Interviewer: The target is the GRAM domain of human oxidation resistance protein 1: EAFTEKFLKINCKYITSGKGTVSGVLLVTPNNIMFDPHKNDPLVQENGCEEYGIMCPMEEVMSAAMYK

The starting nanobody, numbered sequentially, is: EVQLVESGGGLVQPGGSLTLSCAASGFTFSPDIMAWYRQAPGKKRELVAGIFGGGGKHYMDSVKGRFTISRDNAKNSVYLQMNSLRAEDTAVYYCAAIVYDDDSAYAYWGQGTLVTVSS

Modelled complex:
């Protein structure tokens, strides 16, 4: 009884504290938000994926907006 | 067909250790994210730990320093080493695999393995 859930996948940039931006994928799930940095991003190659990966519980999210 | 099978749950004393395993099959490529969630009775399912395809790891605050997530891409398996277990870690633990598509991501879920931490 396996089942599949579909989530929104958004290409976006993570604005770091004073180090510029990191390109990656934002996933929005019912339980949490995840940011998966692109491994080819210059900052990711310099500092590693561990520095920029984010998983944030939904109850800790304060606001959301989309800009183009 | 895609299947995720969790194993390694059981009854353990406080302070003890368990290793959870999740074997994923039916994927053409390794999942982009693998993660462990848990759900205790009367509570909502929560993310415990996740590991990205690039190797980055994330842990919920209450398990940092006690739990370690790892994955073996050759076996499409993810593991959760749980040390210094506490009564509040009692829950059904679920494996999840997330794969990216064009503008979407799909999560596949296992059936869960029960972890009980009790004297």
């Amino acid at each position: 009884e396996a089942f599949t859930e579909k989530f929104l996948k958004i290409n976006c940039k993570y604005i770091t504290s004073g180090k510029g931006t990191v390109s990656g994928v934002l996933l929005v799930t019912p339980n949490n938000i995840m940011f998966d940095p692109h491994k080819n991003d210059p900052l990711v190659q310099e500092n590693g994926c561990e520095e920029y990966g984010i998983m944030c519980p939904m109850e800790e999210v304060m606001s959301a907006a989309m800009y183009k | 067909e895609v299947q995720l099978v969790e194993s390694g749950g059981g009854l353990v004393q406080p302070g003890g250790s368990l290793t959870l395993s999740c074997a994923a099959s039916g994927f053409t490529f390794s999942p982009d994210i693998m993660a462990w969630y848990r759900q205790a009775p009367g509570k909502k399912r929560e993310l415990v730990a996740g590991i990205f395809g690039g190797g980055g790891k994330h842990y919920m605050d209450s398990v940092k320093g006690r739990f370690t997530i790892s994955r073996d891409n050759a076996k499409n398996s993810v593991y959760l080493q749980m040390n210094s277990l506490r009564a509040e870690d009692t829950a059904v633990y679920y494996c999840a695999a997330i794969v990216y598509d064009d503008d979407s991501a799909y999560a596949y879920w296992g059936q869960g393995t029960l972890v009980t931490v009790s004297s």

Designer: All structures and binding effects here are computed by a model rather than measured.

Interviewer: The first step gives the binder asparagine in place of Gly54 and tyrosine in place of Ala107. Gly54, in CDR2, grazes target Cys49; Ala107, in CDR3, pairs backbones with target Glu5 and rests against Phe7. What happens?

Designer: Predicted affinity rises slightly, and both edits enter the baseline. Asn54 settles against target Cys49. Tyr107 keeps alanine's contacts, reaches target Thr29 and hydrogen-bonds to Asn32. Fuller packing may help, but this step cannot separate the edits.

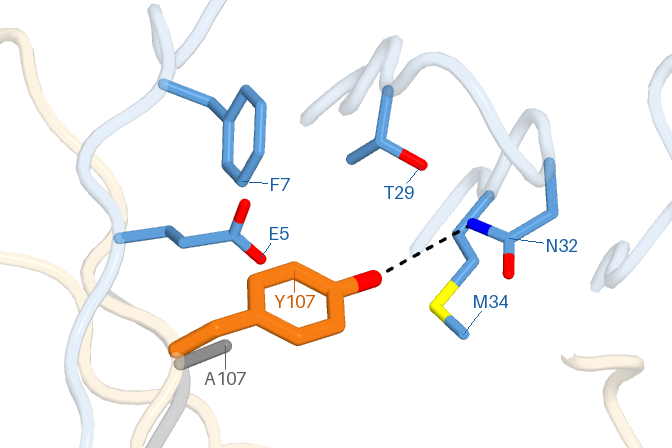
Tyrosine in place of Ala107 near target Phe7, Thr29 and Asn32, with the old side chain gray, the new orange and the target's residues blue. The close-ups each come from a single predicted structure, whose polar contacts are dashed; a bond that most other predictions lack is treated as absent in the text.

Interviewer: What about asparagine in place of Ser104 and valine in place of Ala105, in CDR3? Ser104 touches target Lys6, while Ala105 pairs backbones with target Phe7 and meets Leu27.

Designer: Computed binding is about the same, so the baseline stays. Those contacts persist, and valine adds packing against target Phe7 and Lys9, apparently without net benefit.

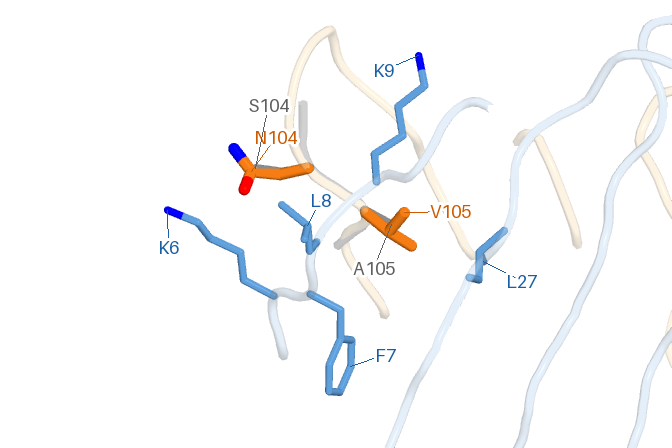
Asparagine in place of Ser104 and valine in place of Ala105, near target Lys6, Phe7, Lys9 and Leu27.

Interviewer: And phenylalanine in place of Asp103, with serine in place of Tyr107? Asp103, also in CDR3, pairs backbones with target Lys9; Tyr107 contacts target Glu5, Phe7, Thr29 and Asn32.

Designer: Predicted affinity hardly moves, and neither edit is kept. Phe103 only brushes target Lys9, though binder Asp101 gains a backbone hydrogen bond to it. Ser107 loses target Thr29 and Asn32 but adds a hydrogen bond to Glu5. Gains may offset losses.

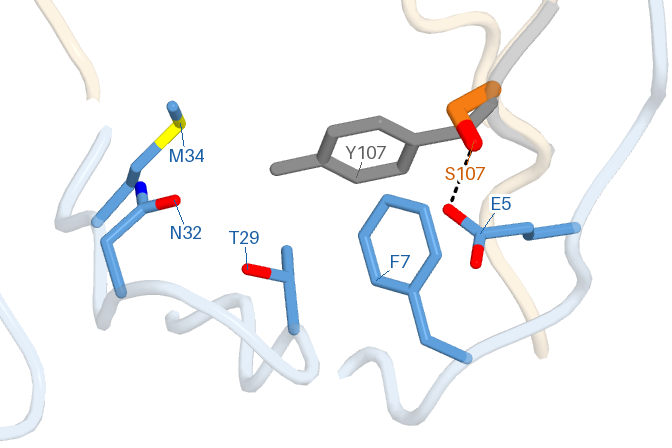
Serine in place of Tyr107, near target Glu5, Phe7, Thr29 and Asn32.

Interviewer: Binder Asn54 lies against target Cys49. What does serine in place of Asn54 do?

Designer: The design is predicted to bind about as tightly, leaving the baseline alone. Serine also reaches Cys49, so either small polar side chain seems to fit.

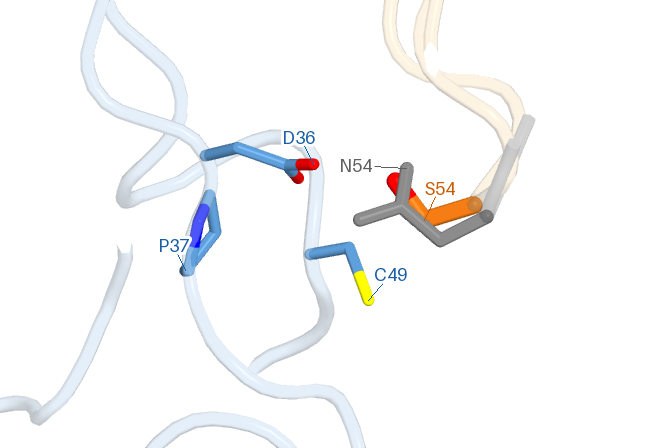
Serine in place of Asn54, near target Asp36, Pro37 and Cys49.

Interviewer: Next door, Gly55 has only a faint contact with target Glu50. How does histidine in place of Gly55 fare?

Designer: Computed binding holds level, and glycine stays. Histidine finds no lasting partner on the target, which probably explains why its ring adds nothing.

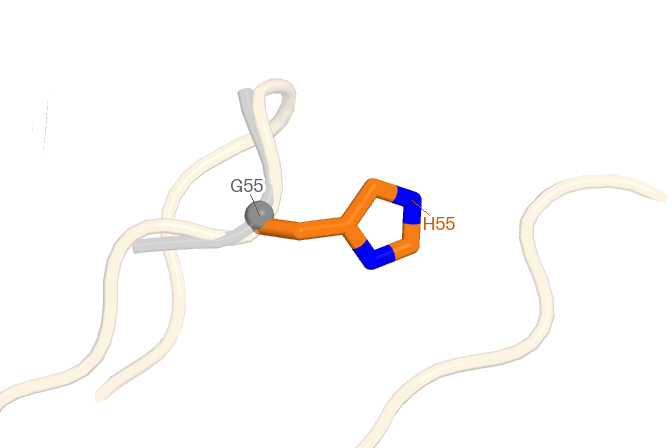
Histidine in place of Gly55, with no target residue close enough to draw.

Interviewer: In CDR3, Tyr106 leans on target Lys6. What follows from glutamate in place of Tyr106?

Designer: Predicted affinity is essentially unchanged, so the edit is dropped. Glutamate lies against target Thr4 and forms no salt bridge with Lys6, despite their opposite charges. The aromatic ring appears dispensable.

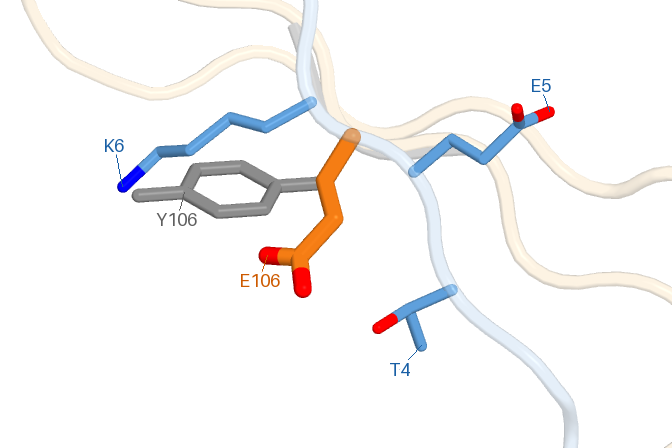
Glutamate in place of Tyr106, near target Thr4, Glu5 and Lys6.

Interviewer: What about leucine in place of Tyr107, whose side chain meets target Phe7, Thr29 and Asn32?

Designer: It is expected to be a comparable binder, and tyrosine stays. Leucine loses Thr29 and Asn32 but retains Phe7 and the pairing with target Glu5, adding a backbone hydrogen bond to Thr4. Tyrosine's bond to Asn32 therefore looks optional.

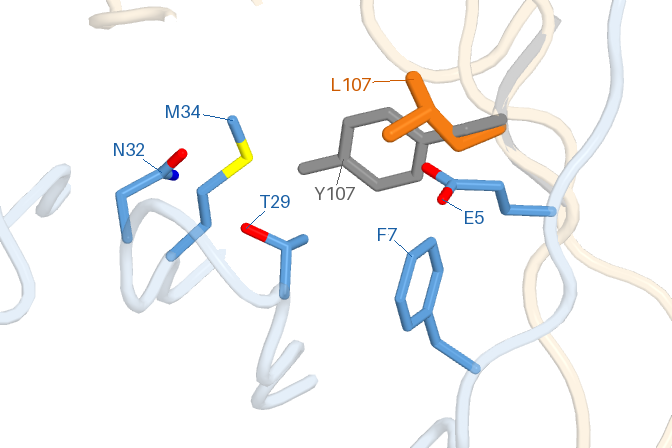
Leucine in place of Tyr107, near target Glu5, Phe7, Thr29 and Asn32.

Interviewer: From those same tyrosine contacts, what happens with alanine in place of Tyr107?

Designer: Computed binding goes down slightly, so the baseline keeps tyrosine. Alanine holds only target Glu5 and Phe7, and binder Asp103 loses its pairing with target Lys9. A methyl group may offer too little here, whereas tyrosine and leucine supply bulk and serine, in its paired edit, supplies a hydrogen bond.

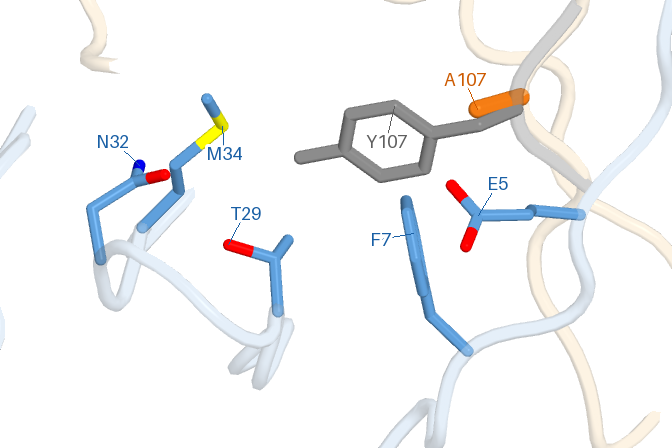
Alanine in place of Tyr107, near target Glu5, Phe7, Thr29 and Asn32.

Interviewer: Gly50, in CDR2, just skims target Met55. What does methionine in place of Gly50 bring?

Designer: The design is predicted to bind more weakly, and glycine stays. Methionine contacts target Met34 and Met55, but binder Phe52 loses target Phe35 and Met55, and binder Tyr37 loses its hydrogen bond to target Asn32. Although its chemistry suits this nonpolar patch, the long side chain probably crowds its neighbors.

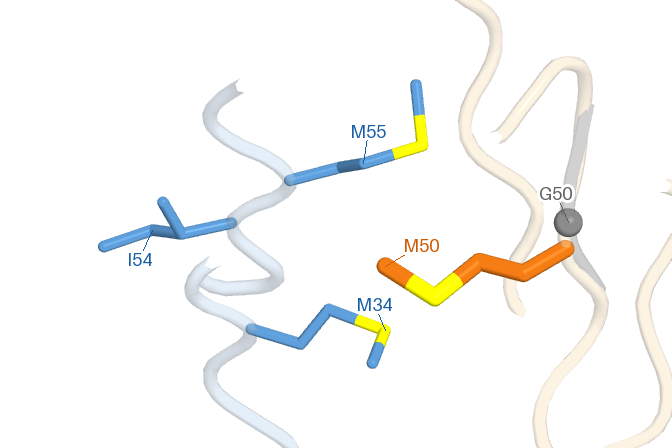
Methionine in place of Gly50, near target Met34, Ile54 and Met55.

Interviewer: Also in CDR2, His58 rests on target Met55. And with lysine in place of His58?

Designer: Computed binding goes up slightly, making this the baseline. Lysine keeps Met55, lies along target Gly53 and hydrogen-bonds to the backbone of target Glu50 and Gly53. Binder Met60 also gains contact with target Met55 and Pro57. Lysine's flexible chain likely helps by carrying its amino group to exposed carbonyl oxygens.

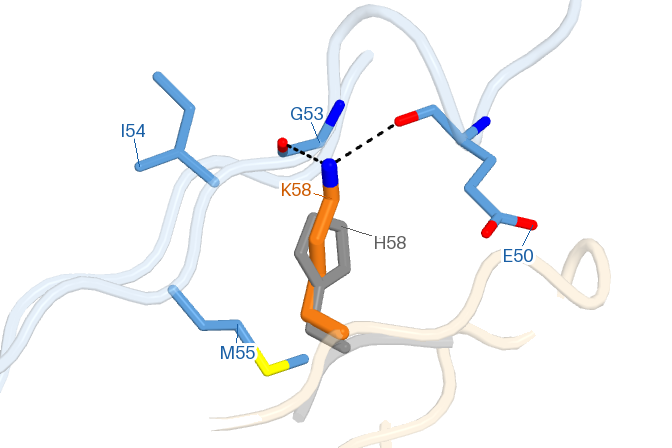
Lysine in place of His58, near target Glu50, Gly53 and Met55.

Interviewer: How about glycine in place of Asn54, the binder residue against target Cys49?

Designer: Predicted affinity stays much the same, and asparagine remains. Glycine gives up Cys49 and merely grazes target Lys39, while binder Lys57 and Lys58 gain contacts with target Glu50. Together with the alanine reversal, this suggests that Tyr107 accounts for the first step's small gain.

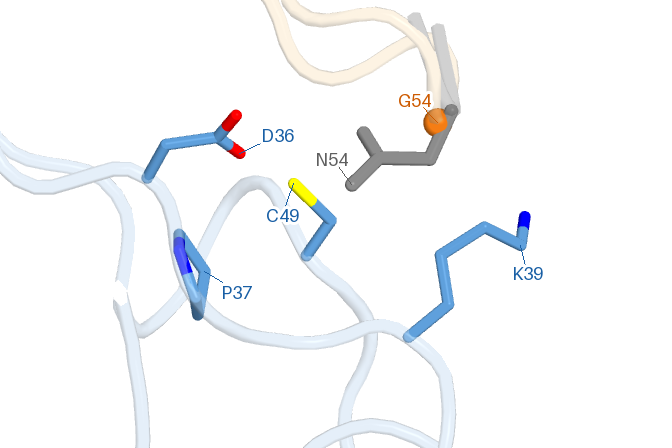
Glycine in place of Asn54, near target Lys39 and Cys49.

Interviewer: Binder Lys58 bonds to the target backbone at Glu50 and Gly53 and touches Met55. What comes of isoleucine in place of Lys58?

Designer: Predicted affinity falls, so lysine stays. Isoleucine still sits against Gly53 and Met55, but its side chain cannot donate hydrogen bonds, and binder Ile33 loses target Met34. This position seems to need a polar tip as well as packing.

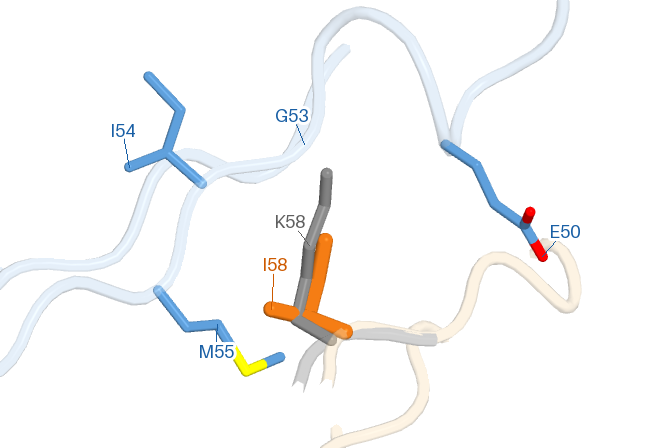
Isoleucine in place of Lys58, near target Glu50, Gly53 and Met55.

Interviewer: Tyr108, in CDR3, covers target Ala2 and Thr4. What does serine in place of Tyr108 do?

Designer: Computed binding shows little change, and the baseline stands. Serine makes only glancing contact with target Phe3 and Thr4, while binder Arg45 gains a salt bridge to target Glu5. Either the ring contributes little or the bridge compensates.

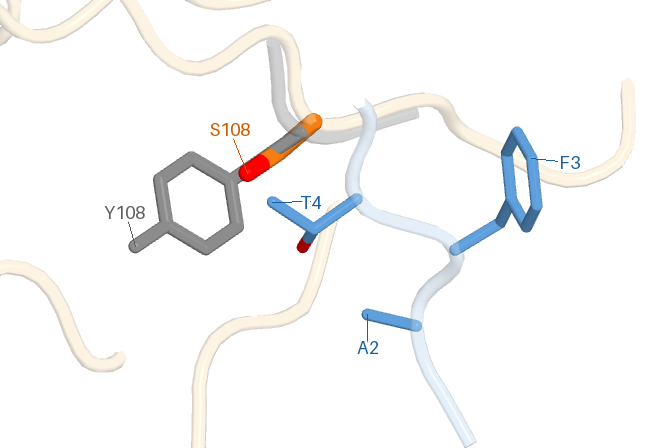
Serine in place of Tyr108, near target Ala2, Phe3 and Thr4.

Interviewer: Binder Tyr106 now touches target Thr4 and Lys6. What about isoleucine in place of Tyr106?

Designer: The design is predicted to bind more tightly and becomes the baseline. Isoleucine touches only Lys6, and binder Glu1 gains a hydrogen bond to the backbone of the target's own Glu1. These contacts don't clearly explain the gain. Isoleucine, branched at its beta carbon unlike tyrosine or glutamate, may steady the extended backbone that pairs with the target's strand.

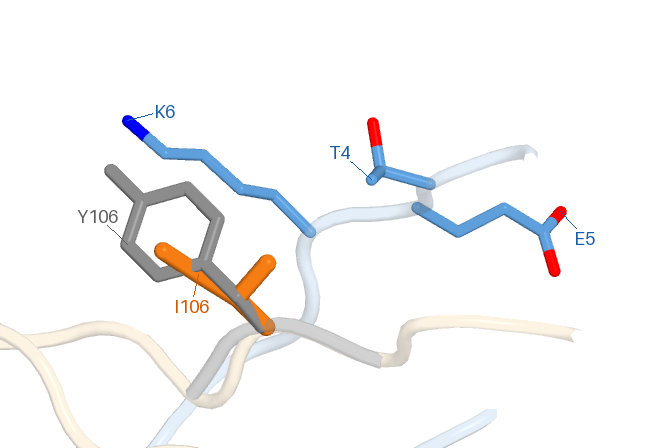
Isoleucine in place of Tyr106, near target Thr4, Glu5 and Lys6.

Interviewer: Which design comes out best overall?

Designer: The one carrying Asn54, Lys58, Ile106 and Tyr107. It is expected to be a far stronger binder than the start, though confidence in its modelled interface is moderate. Its sequence is: EVQLVESGGGLVQPGGSLTLSCAASGFTFSPDIMAWYRQAPGKKRELVAGIFGNGGKKYMDSVKGRFTISRDNAKNSVYLQMNSLRAEDTAVYYCAAIVYDDDSAIYYWGQGTLVTVSS

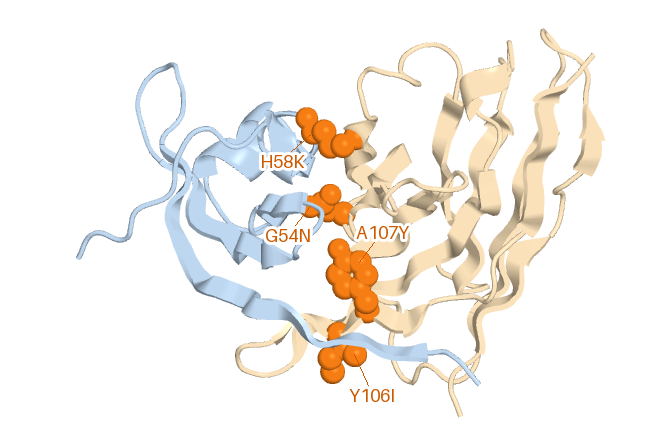
The whole final complex, with the target pale blue, the binder pale orange and side chains that differ from the start as orange spheres.

Interviewer: So what does this target want from a binder?

Designer: The predictions favor an extended CDR3 running along the target strand from Phe3 to Lys9, with binder residues 103, 105, 107 and framework Trp109 making backbone pairs. Within that stretch they favor strand-forming isoleucine at 106 and something more than alanine at 107, where tyrosine and leucine fare alike against target Phe7. Binder Tyr100, never varied, spans target Lys9, Val25, Leu27 and Asp36.

They also favor nonpolar cover for target Met34 and Met55, supplied by binder Ile33, Leu47, Phe52, Met60 and Ile98, with a long hydrogen-bond donor such as lysine at binder position 58 to reach the nearby target backbone. Binder positions 54, 55 and 108 tolerate the alternatives tried.

The predictions argue against a long side chain at binder position 50, a purely nonpolar one at 58 and, more mildly, alanine at 107. A new contact needs to be weighed against whatever it displaces.